# Reshaping a helical minibinder against a MurR/RpiR regulator

The target was a MurR/RpiR family transcriptional regulator from Eubacteriales: MVSAVVAKIIAMQQSLTVSENEIAQYVINNADAVVSSTITAIAKNTGTSEASINRFCKKIGFKGFNSFKIALAQENFYNSMKDLSDPGAQEGFVSTVSRDYRHVLANTTAMLDEDTIIEAADALRTASHIFIFALSYTSYVAHELEFKLSMVGLHAKAVVDISDIRICANNLTADDLVVVIAPTLMMRDLYHAIITCKDKGATLVSITSYDSPKLNALVDYKFIISDKITTQNSVSISNNLMFLFVTDVLYCGLLERDKNLKQRRLSNDAILNSAQSTDNYFFEF

The starting binder had 64 residues: MSKKEREREERRQKMLKVIRDAIEYFRAFLEELERDGNDPESAALKSEIIESLEFAEKEVEAMR

Predicted starting complex, target first:
């Protein structure tokens, strides 16, 4: 599988120094030129040193510049071939949206750690109450997750107003769990509420587009999604696709590890399907 | 050749160019690393990458 070099760099930008971000921005904006450049040329173009570029490559997970360059060239090749072989180039905007969805799903999958998912799912299963903090457009993801968790008998509540989030955080106990679904945690009132959650001893799960060193001190389980900005039609596709993917992965992990919850889901699916049925033609008795 | 067939052939030729350019790039870069003798893994990487690209080239050449 080709690594998601550019997506990983984007996710790490908040943890990079100013000098490292000069290199990161150059790579993000000039991936094709980078694979054709010497380390000396990149150092000149970024106003840094060859040593700084080697340290950057190691920080993002490569042995050095040569292994980084090989991986980036393979990614550029796969992206070029994907663009040419994708039905979207032949079939119009429906296929283009489908390709963009597959792109962000593949990148987010590469960024998820299965052991962390399993641990977070176990925490969801054992929490006394689950609160799902979300604002603006991520509130729709929170409401869907609330519904799905309720379908298996867990005590879940979506909290989608900043004042309600702050009050909820103040009332938490150590037996509670919070899922925070937001592009970033760097909104002042949200960040403060999360600190309050931590001070109360609640378990914290975060699903965000950006990694931050501050997240490591605050949250117990951290999930980073791929930003949709890496797609050709980022304006057209949902901001929530990747959030839904991660909440679905968590839910799948929950059901795969607890047969009782899976059975409750199946039983309640029968009730849900009956409510959606067109069996309005009841026999009169 | 119909318009649809011409567009398909143009796309196939673009794919072949991308693959062939990639083969040329990796061959040159990995041969440079081998010549310098400072990366014993470069011979294995060269074989693995080039063989994969040559397989992809054959697959695209066979497309209709």
């Amino acid at each position: 599988m080709v690594s998601a070099v550019v997506a990983k760099i984007i996710a790490m930008q908040q943890s990079l120094t100013v000098s490292e971000n000069e290199i990161a921005q150059y790579v993000i904006n000039n991936a094709d030129a980078v694979v054709s450049s010497t380390i000396t040329a990149i150092a000149k173009n970024t106003g840094t040193s060859e040593a700084s570029i080697n340290r950057f490559c190691k920080k993002i997970g490569f042995k050095g510049f040569n292994s980084f360059k090989i991986a980036l060239a393979q990614e550029n090749f796969y992206n070029s071939m994907k663009d040419l072989s994708d039905p979207g180039a032949q079939e119009g905007f429906v296929s283009t949206v489908s390709r963009d969805y597959r792109h962000v799903l593949a990148n987010t999958t590469a960024m998820l750690d299965e052991d962390t998912i399993i641990e977070a799912a176990d925490a969801l299963r054992t929490a006394s109450h689950i609160f799902i903090f979300a604002l603006s457009y991520t509130s729709y993801v929170a409401h869907e997750l609330e519904f799905k968790l309720s379908m298996v008998g867990l005590h879940a509540k979506a909290v989608v107003d900043i004042s309600d989030i702050r009050i909820c955080a103040n009332n938490l106990t150590a037996d509670d769990l919070v899922v925070v679904i937001a592009p970033t945690l760097m909104m002042r009132d949200l960040y403060h509420a999360i600190i309050t959650c931590k001070d109360k001893g609640a378990t914290l799960v975060s699903i965000t587009s950006y990694d931050s060193p501050k997240l490591n001190a605050l949250v117990d389980y951290k999930f980073i999604i791929s930003d949709k900005i890496t797609t050709q039609n980022s304006v057209s596709i949902s901001n929530n696709l990747m959030f839904l993917f991660v909440t679905d992965v968590l839910y799948c992990g929950l059901l795969e590890r607890d047969k009782n919850l899976k059975q409750r889901r199946l039983s309640n699916d029968a009730i849900l399907n009956s409510a959606q049925s067109t069996d309005n033609y009841f026999f009169e008795f | 050749m119909s318009k649809k067939e011409r567009e398909r052939e143009e796309r196939r030729q673009k794919m072949l160019k991308v693959i062939r350019d990639a083969i040329e790039y990796f061959r040159a870069f990995l041969e440079e690393l081998e010549r310098d003798g400072n990366d014993p893994e470069s011979a294995a990487l060269k074989s693995e990458i080039i063989e994969s690209l040559e397989f992809a080239e054959k697959e695209v050449e066979a497309m209709r």

The site was largely helical, running from the target's Asn66 to Leu84, with Val35 and the loop residue Lys63 alongside. The binder's first helix made most of the contacts, while its second reached Lys63 and Phe77. Every structure and binding outcome here was computed, and none was measured.

## Along the two binder helices

In round 1, V18R+F29N probably left the binder holding the target far less tightly. The binder's Val18 had rested against the target's Phe77, Ser80 and Met81, and its Phe29 against Asn66, Lys69 and Ile70. The variant had no reliable pose, plausibly because two hydrophobic contacts had turned polar at once.

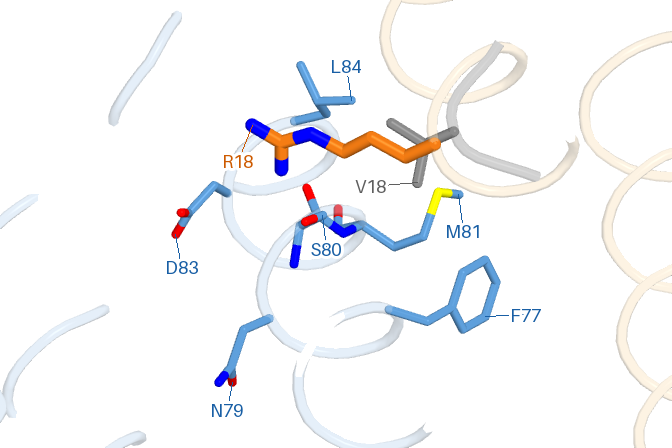
V18R overlaid on the earlier pose near Phe77, Ser80 and Met81, with the old side chain gray, the new one orange and target residues blue. In every panel, a dashed line is a polar contact in that particular model; a bond that most other predictions lack is treated as absent in the text.

Round 2 set E41D+A56I against the running best, and predicted binding was stronger. The shorter Asp41 only grazed the target's Lys63, where Glu41 had formed a salt bridge. Ile56, however, reached the target's Phe77, which Ala56 had not. The added nonpolar contact may have outweighed the loss. Both replacements were carried forward.

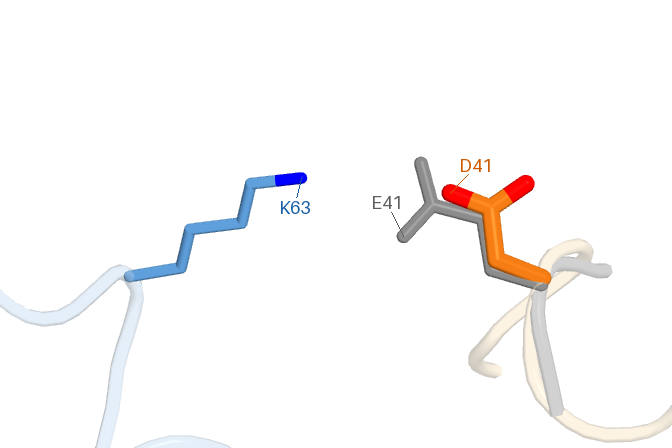
E41D beside the target's Lys63.

According to the prediction, A22S+F55I in round 3 made the binder no better or worse at holding the target. Ser22 lay against the target's Phe77 as Ala22 had, and Ile55 brushed Val2 and Phe77, whereas Phe55 had lacked a steady contact. Gains and losses elsewhere may have balanced, and the pair was not kept.

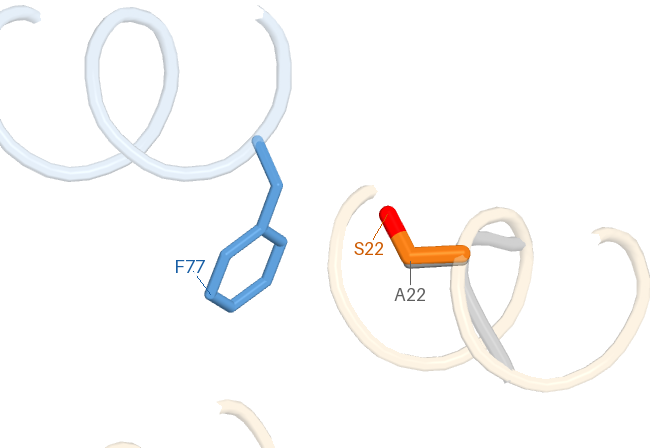
A22S beside the target's Phe77.

In round 4, K46A+S52E likely favored complex formation. Ala46 just reached the target's Ile70, unlike Lys46, while neither Ser52 nor Glu52 made steady contact. Elsewhere, the binder's Asp39 gained a hydrogen bond to the target's Asn66, Asp41 formed a salt bridge with Lys63, and Ile49 took over from Phe26 against Gln74. The benefit may therefore have been indirect, through a slight reseating. This became the running best.

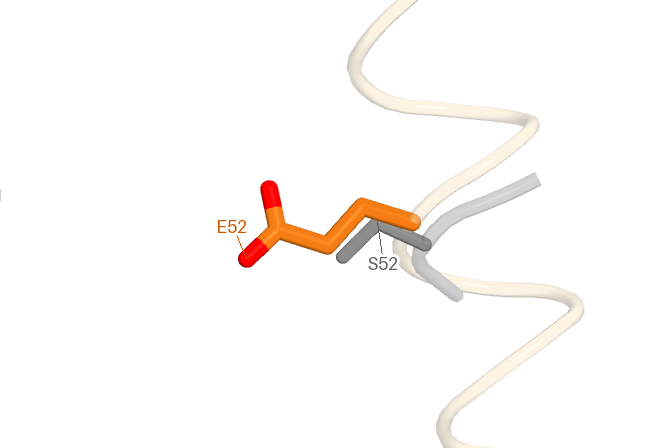
S52E, with no target residue close enough to be drawn.

## The second helix and its surroundings

The predicted target engagement of L45E+S47A, in round 5, was comparable to the running best. Glu45 leaned on the target's Ile70 as Leu45 had, perhaps through the nonpolar stem of its side chain. Position 47 made no steady contact as either residue. Neither replacement was retained.

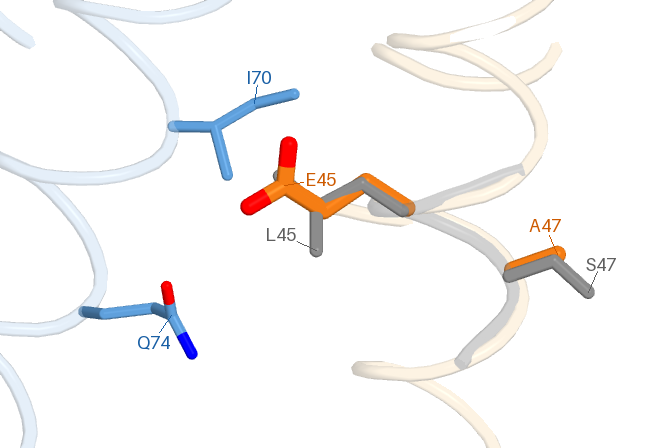
L45E+S47A, with the target's Ile70 and Gln74.

Round 6 introduced A46K+I56E, which probably loosened binding greatly. Ala46 and Ile56 had lightly touched the target's Ile70 and Phe77, respectively, and both contacts vanished, although the binder's Phe26 regained Gln74. Such light contacts hardly explained so large a drop. Placing charges beside hydrophobic surface may have added a cost.

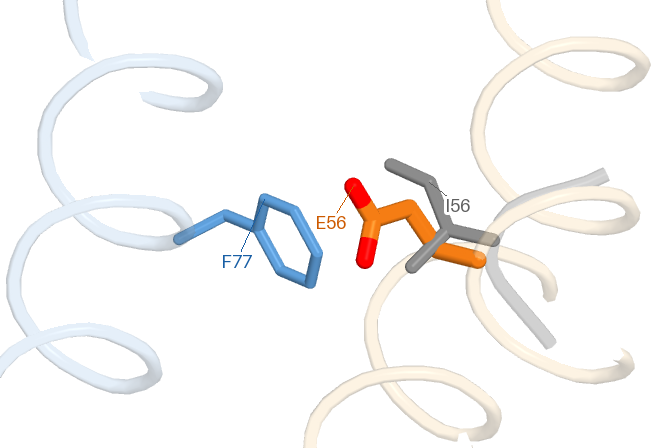
I56E near the target's Phe77.

Compared with the running best, K3E+L45E in round 7 was predicted to be equivalent and was set aside. Position 3 had no steady target contact before or after its charge reversal, and Glu45 again preserved the contact with the target's Ile70.

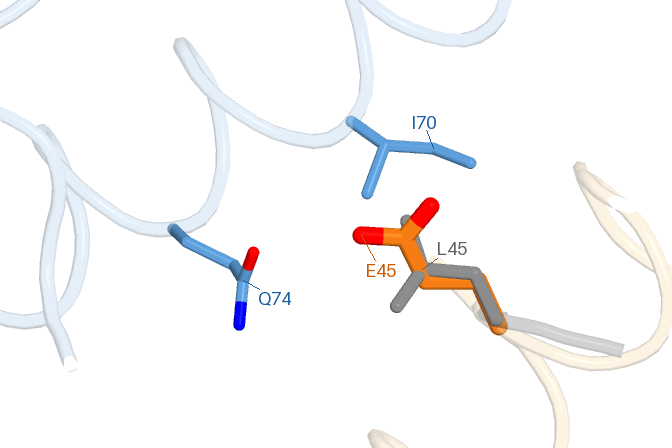
L45E near the target's Ile70 and Gln74.

By the prediction, round 8's E7A+A22N neither tightened nor loosened the binder's hold, and it was not adopted. Neither Glu7 nor Ala7 engaged the target. Asn22 kept alanine's contact with the target's Phe77, though the binder's Val18 lost Ser80. Position 22 apparently had room for a larger, polar side chain.

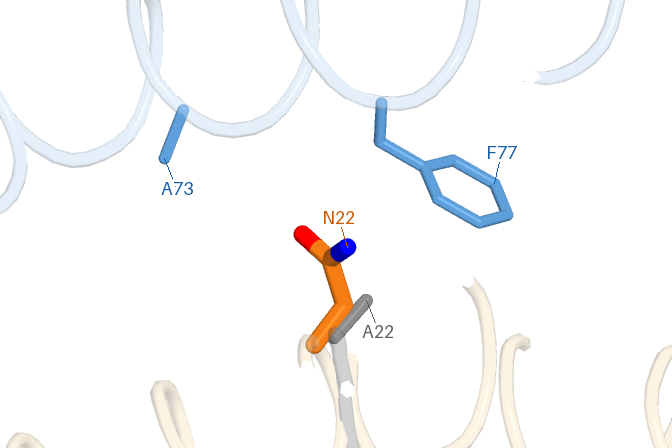
A22N beside the target's Ala73 and Phe77.

## The surface from Asn66 to Met81

In round 9, F29R+A46N likely disfavored complex formation severely. The binder's Phe29 had covered the target's Asn66, Lys69 and Ile70, and Ala46 had grazed Ile70. No dependable pose remained. Arginine would replace a flat hydrophobic ring with a positive charge near the target's Lys69. Both variants lacking Phe29 fared badly, though each carried a second replacement.

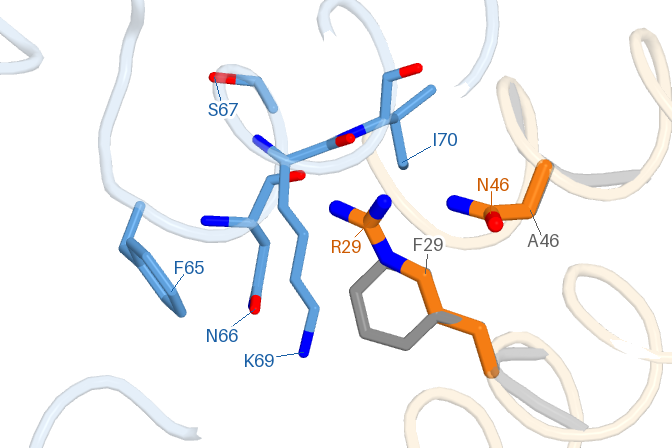
F29R+A46N overlaid on the earlier pose, near the target's Asn66, Lys69 and Ile70.

With D39T+L53D in round 10, modelled engagement fell far below the running best. The binder's loop residue Asp39 had hydrogen-bonded to the target's Asn66, and Leu53 had pressed against Phe77. The variant could not be placed with confidence. Burying aspartate against an aromatic ring is generally costly, but disturbing the hydrogen bond could also have mattered.

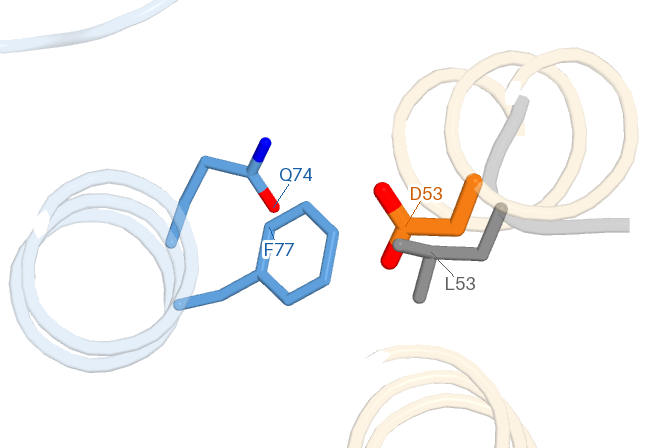
L53D near the target's Gln74 and Phe77.

Round 11's I19V+L45E probably left binding just as tight, and the running best stood. Val19, one carbon smaller than isoleucine but still branched and hydrophobic, kept contact with the target's Phe77 and Met81. Glu45 once more stood in for leucine against Ile70.

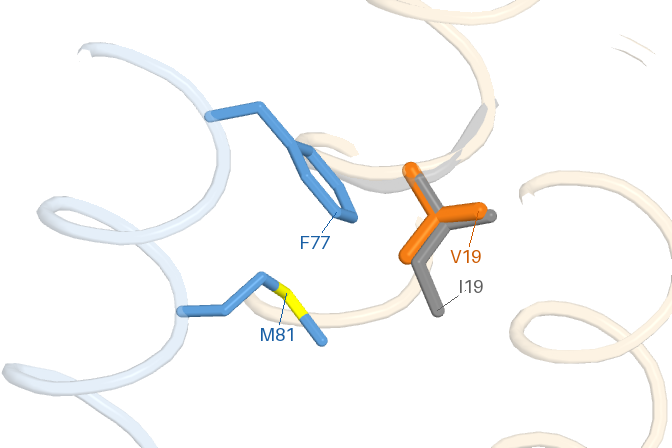
I19V beside the target's Phe77 and Met81.

Against the running best, F26Q+L45F in round 12 was predicted to be much weaker, with no trustworthy pose. The binder's Phe26 had sat on the target's Ile70 and Ala73, and Leu45 on Ile70. Glutamine may have covered that nonpolar patch poorly, or the bulky Phe45 may have crowded it.

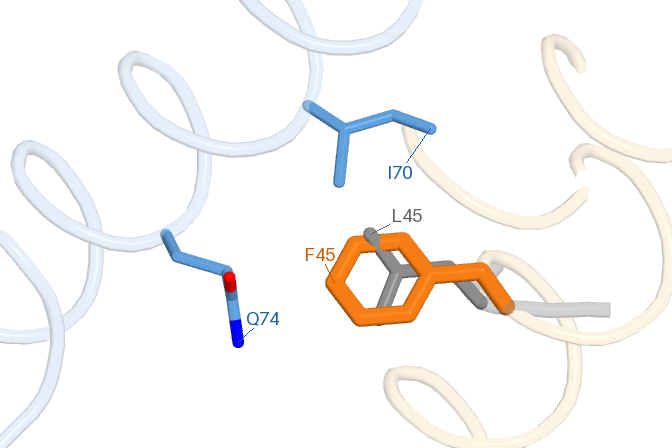
L45F overlaid on the earlier pose, near the target's Ile70 and Gln74.

According to the prediction, V18H+F26N in round 13 made the binder worse at holding the target. His18 touched the target's Leu84 in place of valine's Phe77, Ser80 and Met81, and the binder's Arg11 lost Leu84. Asn26 gave up the ring's contacts with Ile70 and Ala73. As in rounds 1 and 12, more polar residues seemed ill suited to these positions, though neither was tested alone.

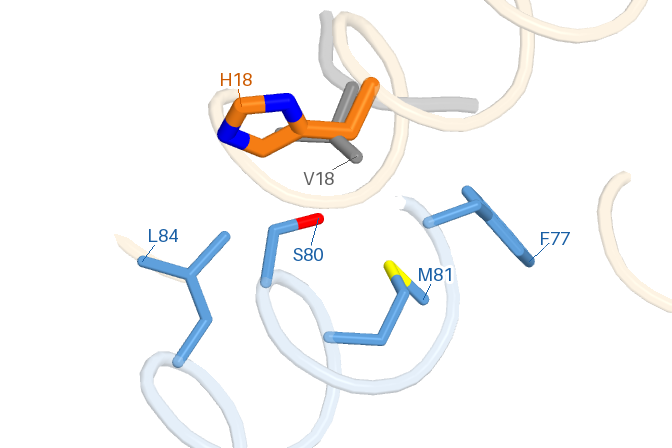
V18H among the target's Phe77, Ser80, Met81 and Leu84.

In round 14, A22K+A46I likely left complex formation unaffected and was not kept. Lys22 retained the contact with the target's Phe77 and added a hydrogen bond to Asn76, while Ile46 met Ile70 more fully than alanine had. The binder's Val18 lost Ser80 and its Leu33 lost Asn66, perhaps offsetting those gains.

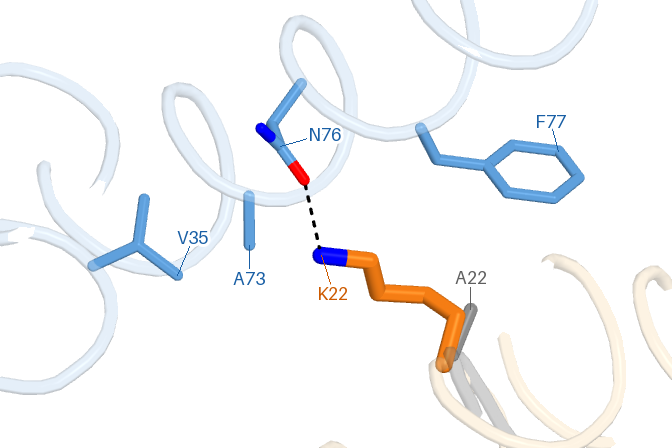
A22K near the target's Asn76 and Phe77.

## What the target wants from a binder

The best design overall came from round 4 and carried E41D+K46A+S52E+A56I. It had a confidently modelled interface and was predicted to bind far better than the start: MSKKEREREERRQKMLKVIRDAIEYFRAFLEELERDGNDPDSAALASEIIEELEFIEKEVEAMR

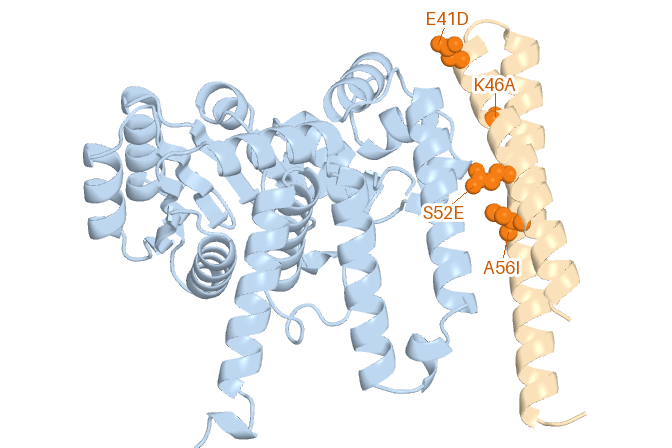
The whole final complex, with the target pale blue, the binder pale orange and side chains differing from the start as orange spheres.

The predictions favored hydrophobic cover along the target's helical face: the binder's Met15, Val18, Ile19 and Leu53 around Phe77 and Met81, and the rings of Phe26 and Phe29 around Ile70. Ile56 near Phe77 and Ala46 near Ile70 each arrived in an improving pair. At the margins, the binder's Tyr25 and Arg11 hydrogen-bonded to the target backbone at Val35 and Leu84, while the acidic Asp39 and Asp41 met Asn66 and Lys63.

There was latitude at binder position 22 for serine, asparagine or lysine, at 19 for valine, at 45 for glutamate and at 46 for isoleucine. Because replacements always came in pairs, individual effects remained inferences. With that caution, the predictions favored keeping the hydrophobic side chains at 18, 26, 29, 53 and 56, and avoiding polar or charged replacements there.